# Reading a nanobody interface on a Solanum lipid-recognition protein

The target is an MD-2-related lipid-recognition domain-containing protein from Solanum, possibly just one domain of it: MRINSDPIEYIVDIENASSKPAVIYCTIGQDVFKRVVLPGVGPNYIDCPITPQGDNKITCDIDLIVLGKLHVHFDLFNFERDRNNCDDGHFCSWEIQEEGVCMGSKTDCKLFFMWNK

The starting binder is a nanobody (VHH) of 126 residues: QVQLVESGGGLVQPGGSLRLSCAASGSTSGSNIQGWYRQAPGKQRELVAHISSSDNTRYADSVKGRFTISRDNAKNTVYLQMNSLKPEDTAVYYCNEVTRGTTRGGRLHFLQYQSWGQGTQVTVSS

Co-folded model of the target and the binder:
Amino acid sequence: MRINSDPIEYIVDIENASSKPAVIYCTIGQDVFKRVVLPGVGPNYIDCPITPQGDNKITCDIDLIVLGKLHVHFDLFNFERDRNNCDDGHFCSWEIQEEGVCMGSKTDCKLFFMWNK
Amino acid sequence: QVQLVESGGGLVQPGGSLRLSCAASGSTSGSNIQGWYRQAPGKQRELVAHISSSDNTRYADSVKGRFTISRDNAKNTVYLQMNSLKPEDTAVYYCNEVTRGTTRGGRLHFLQYQSWGQGTQVTVSS
Repeated sequence: MRINSDPIEYIVDIENASSKPAVIYCTIGQDVFKRVVLPGVGPNYIDCPITPQGDNKITCDIDLIVLGKLHVHFDLFNFERDRNNCDDGHFCSWEIQEEGVCMGSKTDCKLFFMWNK
Repeated sequence: QVQLVESGGGLVQPGGSLRLSCAASGSTSGSNIQGWYRQAPGKQRELVAHISSSDNTRYADSVKGRFTISRDNAKNTVYLQMNSLKPEDTAVYYCNEVTRGTTRGGRLHFLQYQSWGQGTQVTVSS
């Protein structure tokens, strides 16, 4: 019986709540994607089957496109960190903000990663 | 390719209830996110609730405990049950469906193809 090897669907959404375009570069295992995320366009959804004992992280680099470039490197999804934080429907929501990236919203931010200059 | 039609809006007093329906027609495939958004005059459209094809749900903080999203797959219909309505819930409510887009490198599925309904007005007023 291989119950723990079955993928678990997580939906990660990212909304750009800043005033500037952002470029997102993310990886899981050998799989990569890159996307421009514009302000005011609404959430961008990523459907990711997660294998708890396998590839279980989505790691991203996000650039906020401003003079002087703002950057963050972080785990957009980390199974050990997030399985109890995203259990509320397996949606893991992020906002790109002027000050950094936030899991949640301005009024209820569970994790915050500040831009590095 | 997918057409969405909302119904069930109307005028209701504070504390009342409404049930919105979103009927989908046309071609759809497996991994979809269906949801309800709302837009009040002069404000940005905001998320109210999502439901995934696996019945995972998410709600805006402002509606948690009062609104429930559900789905009837036999009817291709998503519902929003709205209880304990407040004047602040007054808005045009839109349903949407987000389906799989193209991803590079395999297993990440970027869900970016969105279809929107025409909207249904909900007015909460004495």

Numbering runs sequentially along each chain and follows no antibody scheme. Every structure and binding outcome here is a prediction, and nothing has been measured.

The site lies mostly on strands of the target. The binder's CDR2 faces target E9, H90, F91 and S93, while binder I33, Y37, H50 and V98 gather around target Y45. CDR3 follows the target strand from Y45 to D47 and reaches I28, D31 and F33.

Each mutant is built on, and compared with, the best design so far, called the template. All substitutions are in the binder.

## I to F at position 33, S to K at 53, R to Y at 58, G to L at 106

Here is the call for this mutant: predicted binding is sharply down. No reliable pose emerges, so we can reason only from the template. There, binder I33 in CDR1 rests against target I11 and Y45, and binder R58 lies on target F91 and hydrogen-bonds to S93. Bulkier rings may fit these places poorly, but no single substitution can be blamed.

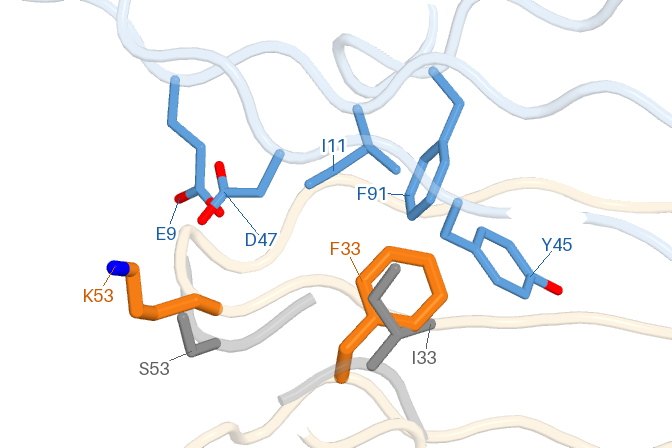
I to F at 33 and S to K at 53, overlaid on the template's pose near target E9, I11 and Y45, with old side chains gray, new ones orange and target residues blue. Here and below, any dashes link polar atoms that lie close in one sampled model; the text follows the consensus of the predictions, so the two can differ.

## S to N at position 31, T to Y at 57, R to P at 58, F to M at 110

Checked in silico, this set looks like a downgrade, and its placement is uncertain. Proline cannot supply the side-chain hydrogen bond from binder R58 to target S93. Methionine at 110 removes a ring that lay against target F33, R35 and I46. Either might matter.

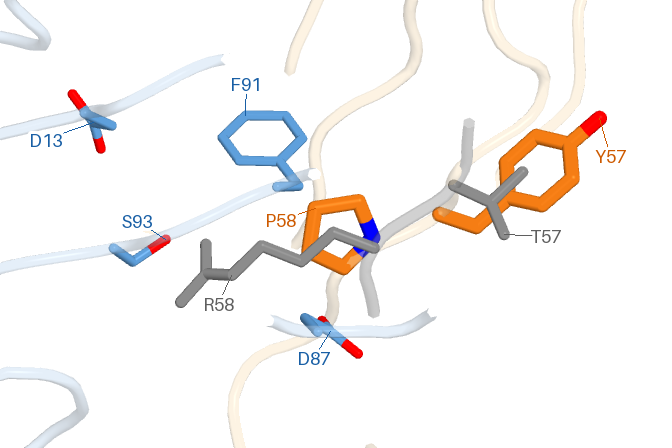
R to P at 58 and T to Y at 57, with target D13, D87, F91 and S93.

## S to F at position 52, N to I at 56, R to K at 100, R to L at 107

The predicted outcome is a loss of binding, with no dependable model of the complex. Lysine keeps the charge that binder R100 offers target D47, but leucine cannot reproduce the salt bridges from binder R107 to target D31 and D55. Phenylalanine at 52 may also crowd target F91.

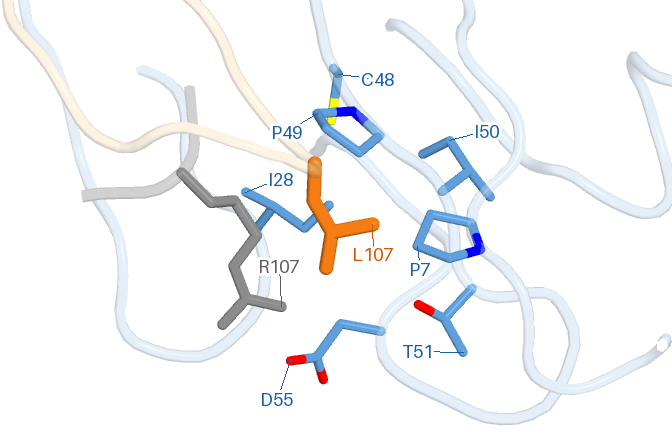
R to L at 107, overlaid on the template's pose near target I28, P49 and D55.

## I to A at position 33, S to T at 53, S to P at 54, L to I at 108

When these substitutions enter the template, modelled binding is greatly weakened and the pose is unresolved. Alanine offers target I11 and Y45 less surface, and proline lacks the hydrogen-bond donors of binder S54, which engages target E9. Even isoleucine, branching nearer the backbone, could sit differently from leucine against target I28, F33 and I46.

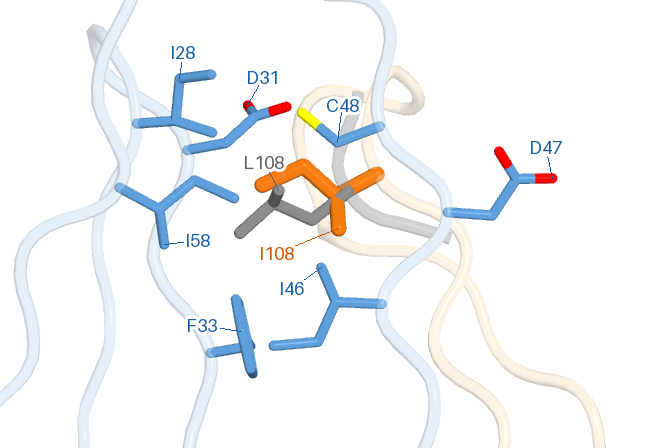
L to I at 108, with target I28, F33, I46 and C48.

## S to H at position 31, H to Y at 50, R to N at 58, G to N at 106

Predicted affinity decreases steeply, and the binder finds no convincing position. Binder H50 sits against target Y45 and F91, where tyrosine may be awkward to accommodate. Asparagine at 58 may be too short to reach target S93.

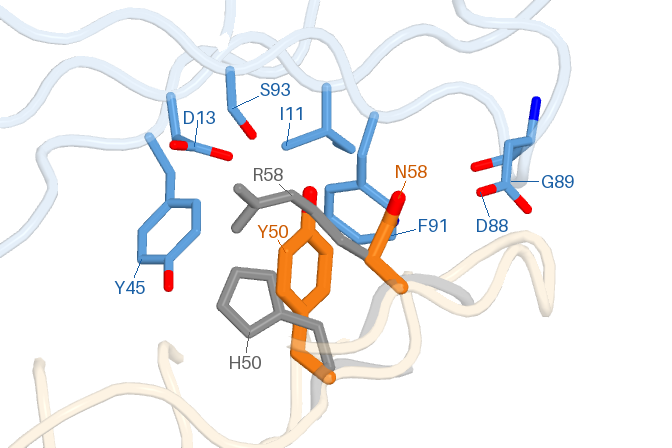
H to Y at 50 and R to N at 58, overlaid on the template's pose near target Y45, F91 and S93.

## R to E at position 100

The call for this substitution: computed binding is far down. The loss belongs to one position, binder R100 in CDR3, which forms a salt bridge with target D47. The mutant has no trustworthy pose, but the likely explanation is that an attraction has become a repulsion between acids.

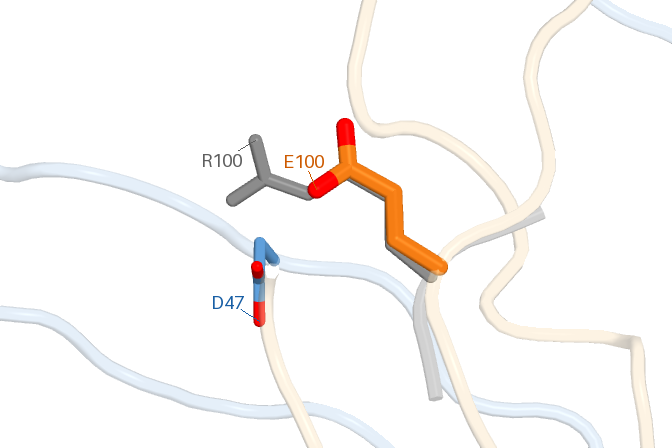
R to E at 100, with target D47.

## I to W at position 33, S to G at 52, T to S at 57, G to A at 105

In silico, this mutant looks like a step down, with its docking left in doubt. Tryptophan brings much more bulk toward target I11 and Y45, and glycine removes the small side chain beside target F91. Binder positions 57 and 105 only graze the target in the template.

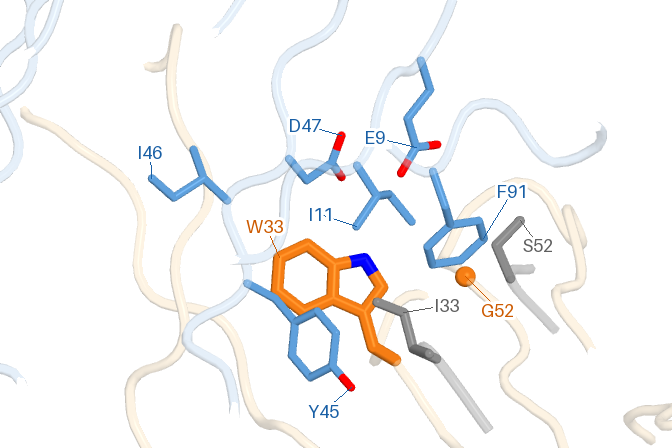
I to W at 33 and S to G at 52, with target I11, Y45 and F91.

## I to E at position 33, G to Y at 106, L to W at 108, H to Y at 109

The expected outcome is a large loss of binding, and no credible pose is available. Glutamate brings charge to the nonpolar contact with target I11, while the other substitutions enlarge the CDR3 tip. Binder H109 bonds to target D47 through its backbone, so its side chain's role is unclear. The starting design is still the template.

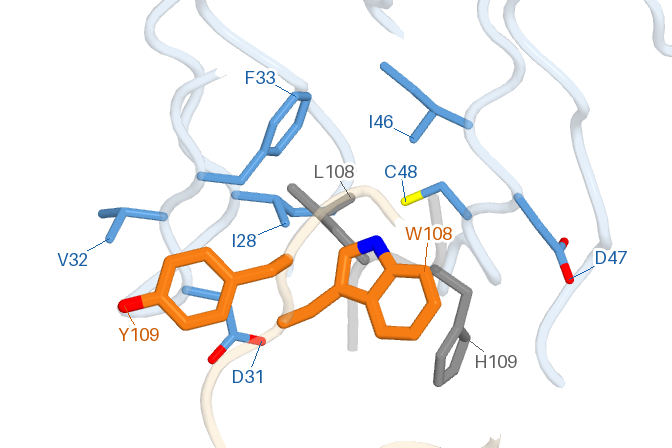
L to W at 108 and H to Y at 109, overlaid on the template's pose near target I28, F33 and D47.

## N to Y at position 56, G to S at 101, T to R at 102, L to Y at 108

With these substitutions introduced, predicted binding is improved, and the mutant becomes the template. Binder Y56 lies against target H90 and F91, plausibly a good setting for a ring. Binder Y108 keeps leucine's contact with target I28 but trades F33, I46 and C48 for D31 and P49. Tyrosine's ring and hydroxyl may suit this mixed nonpolar and acidic surface. Binder S101 and R102 make no consistent contact.

Elsewhere, binder T57 gains a hydrogen bond to target D88 and binder Q112 to the backbone of target Y45, while binder H109 loses its backbone bond to target D47. The credit belongs to the whole set.

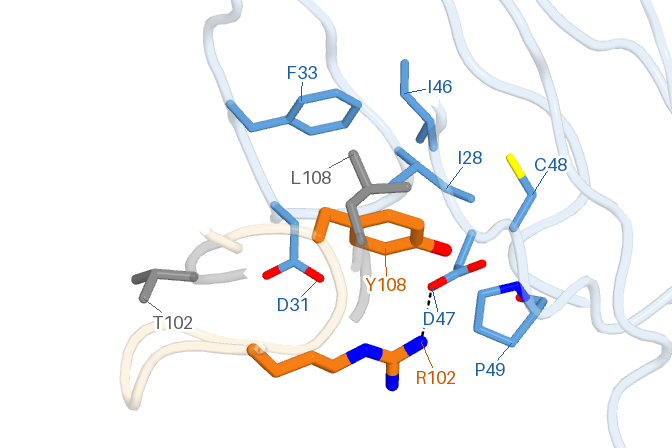
L to Y at 108 and T to R at 102, with target I28, D31, F33 and P49.

## R to Y at position 58, Y to D at 59, Y to N at 108, Q to R at 112

Modelled affinity decreases greatly, and the complex cannot be placed reliably. In this template, binder R58 forms a salt bridge with target D13, which tyrosine cannot replace. Asparagine at 108 removes the ring from target I28 and P49, and position 112 had been bonding to the target backbone at P43 and Y45.

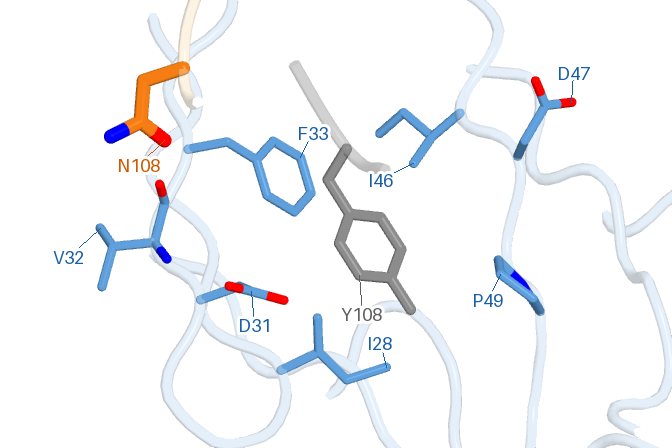
Y to N at 108, overlaid on the template's pose near target I28, D31 and P49.

## Y to P at position 56, Y to F at 59, R to H at 102, R to E at 107

Here the call is that predicted binding is down. Binder P56 still touches target F91 but no longer H90, and its neighbour T57 loses its hydrogen bonds to target D88. Binder E107 has a backbone hydrogen bond to target D31 but gives up arginine's salt bridge with target D55. Both loops may contribute to the loss.

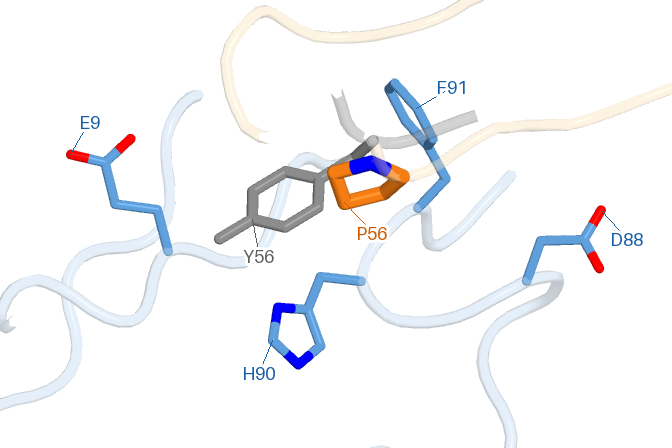
Y to P at 56, with target D88, H90 and F91.

## S to G at position 54, Y to D at 56, R to G at 58, R to H at 107

Checked computationally, this looks like a major downgrade, without a settled pose. CDR2 loses both its ring against target H90 and F91 and its positive charge at target D13. It also gains an acid facing an already acidic region, which probably adds to the cost.

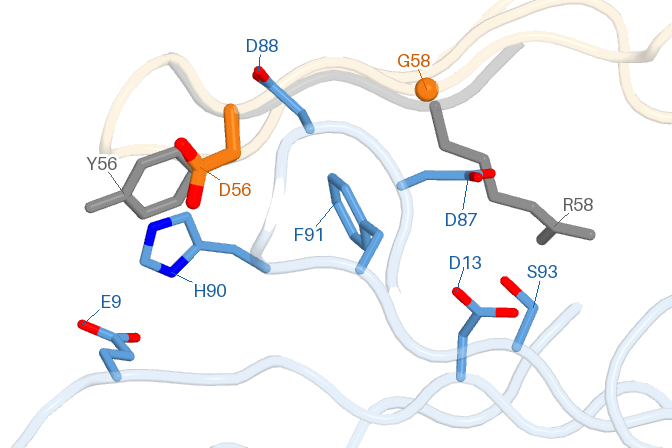
R to G at 58 and Y to D at 56, overlaid on the template's pose near target D13, H90 and F91.

## H to L at position 50, R to K at 58, V to P at 98, T to P at 99

The predicted outcome is a gain in binding, so this mutant is the new template. Binder L50 gives up histidine's hydrogen bond to target Y45 but stays against Y45 and F91, suggesting that nonpolar contact suffices. Binder K58 preserves arginine's salt bridge to target D13 and hydrogen bond to S93.

Binder P98 remains against target Y45, and binder P99 and S101 now pair with that residue's backbone. The prolines may stiffen CDR3 in a suitable shape. The pose also shifts: binder S52 and S54 gain hydrogen bonds to target E9, and binder D61 no longer sits near the like-charged target D108. No one substitution is isolated as the cause.

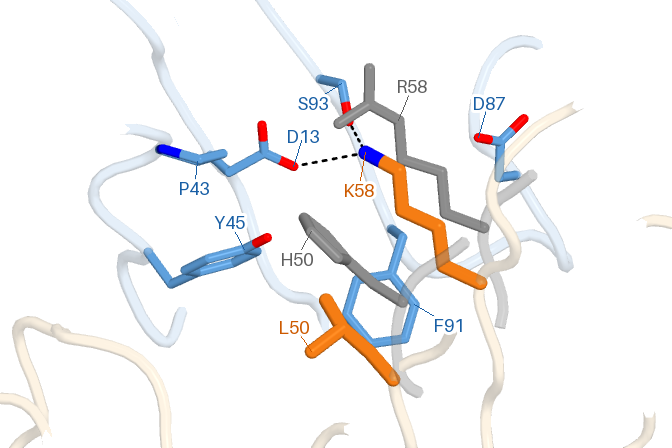
R to K at 58 and H to L at 50, with target D13, Y45, F91 and S93.

## T to W at position 103

When this substitution is introduced, computed binding is improved, and it is carried forward. Threonine made no lasting contact, whereas tryptophan lies against target I28, D31 and P49 and hydrogen-bonds to D47 through its backbone. Binder Y108 shifts its side-chain contact from target D31 to D47, which binder R102 leaves. The gain probably comes from covering this patch with a broad ring.

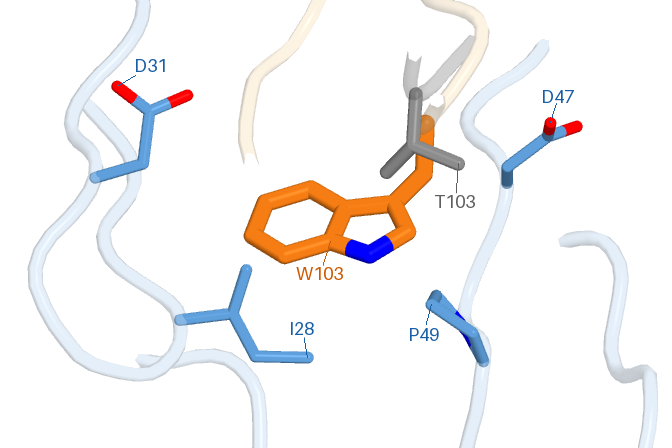
T to W at 103, with target I28, D31, D47 and P49.

## L to R at position 50, S to E at 54, W to Q at 103, Y to I at 108

Expected affinity decreases markedly, and the pose moves. Binder Q103 no longer engages the target. Binder I108 retains target I28 and F33 but loses tyrosine's hydrogen bonds to D31 and D47. Binder E54 replaces hydrogen bonds to target E9 with a close approach of like charges. Binder R50 does form a salt bridge with target D13, but binder K58 switches from D13 to target D87. New salt bridges apparently do not offset the losses.

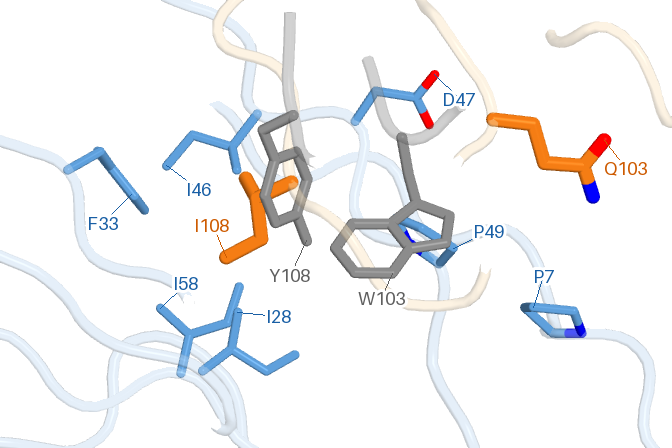
Y to I at 108 and W to Q at 103, with the template overlaid on the new pose near target I28, F33, D47 and P49.

## I to S at position 33, Y to F at 56, T to L at 57, K to Q at 58

The call for this set: predicted binding is heavily down, with no secure pose. Phenylalanine keeps the ring at 56, but serine offers target I11 little nonpolar surface, and neutral glutamine cannot form a salt bridge with target D13. These are plausible causes that we cannot separate.

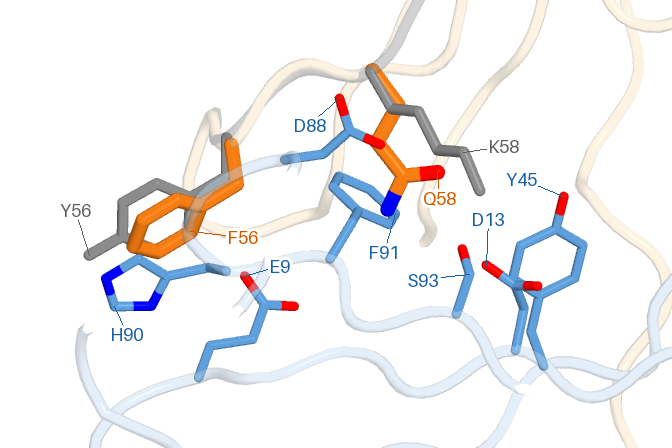
Y to F at 56 and K to Q at 58, overlaid on the template's pose near target D13, H90, F91 and S93.

## G to L at position 106

In silico, this looks like a severe downgrade. Glycine only brushes target D31, and leucine makes no regular contact, so direct contacts do not explain the result. Farther away, binder K64 loses a salt bridge to target D88, binder T57 gains hydrogen bonds to it, and binder S101 loses touch with target I46. CDR3 may need glycine's backbone freedom here, which would fit the poor predictions for the earlier mutants carrying L, N or Y at 106.

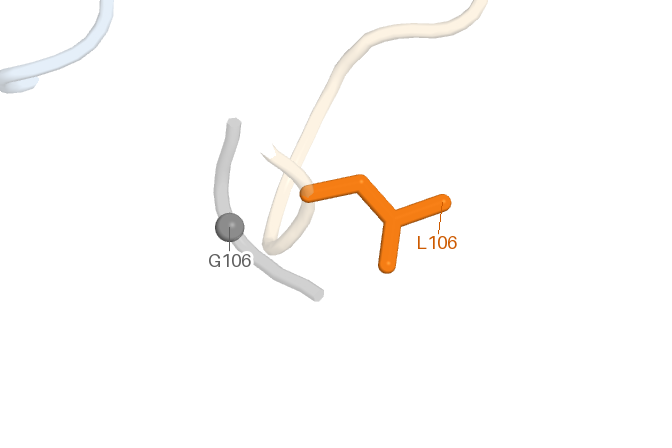
G to L at 106, with no target residue close enough to be drawn.

## The resulting design

The best design is the template that received T to W at position 103: QVQLVESGGGLVQPGGSLRLSCAASGSTSGSNIQGWYRQAPGKQRELVALISSSDYTKYADSVKGRFTISRDNAKNTVYLQMNSLKPEDTAVYYCNEPPRSRWRGGRYHFLQYQSWGQGTQVTVSS

It also carries L50, Y56, K58, P98, P99, S101, R102 and Y108. It is predicted to bind far better than the starting design, and its interface is modelled with confidence.

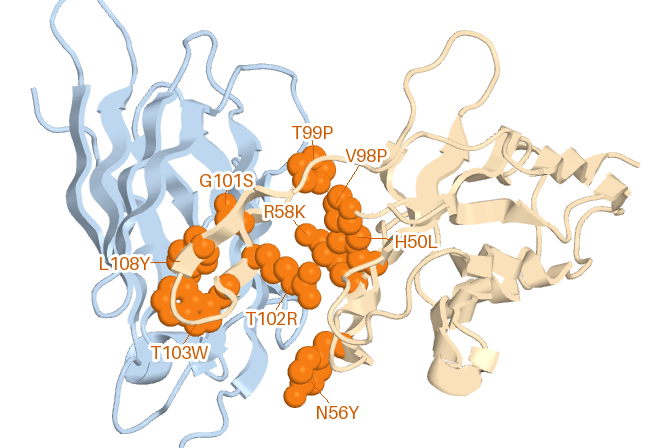
The whole final complex, with the target pale blue, the binder pale orange and side chains that differ from the start as orange spheres.

## What this target wants

The predictions favor a binder that covers nonpolar patches and answers the surrounding acids. In CDR2, that means leucine at 50 against target Y45 and F91, a ring at 56 against target H90 and F91, and small hydrogen-bonding serines at 52 to 54 beside target E9. Position 58 favors a long, positive side chain for target D13, and position 33 isoleucine against target I11.

In CDR3, the predictions favor backbone pairing with target Y45 and D47, supported by prolines at 98 and 99, with arginine at 100 facing D47. The rings of binder W103 and Y108 share the patch around target I28.

They disfavor acids facing target E9 or D47, loss of charge at 58, and bulk at 106. Only the preferences at 100, 103 and 106 rest on single substitutions; the others are inferred from combined changes and modelled contacts.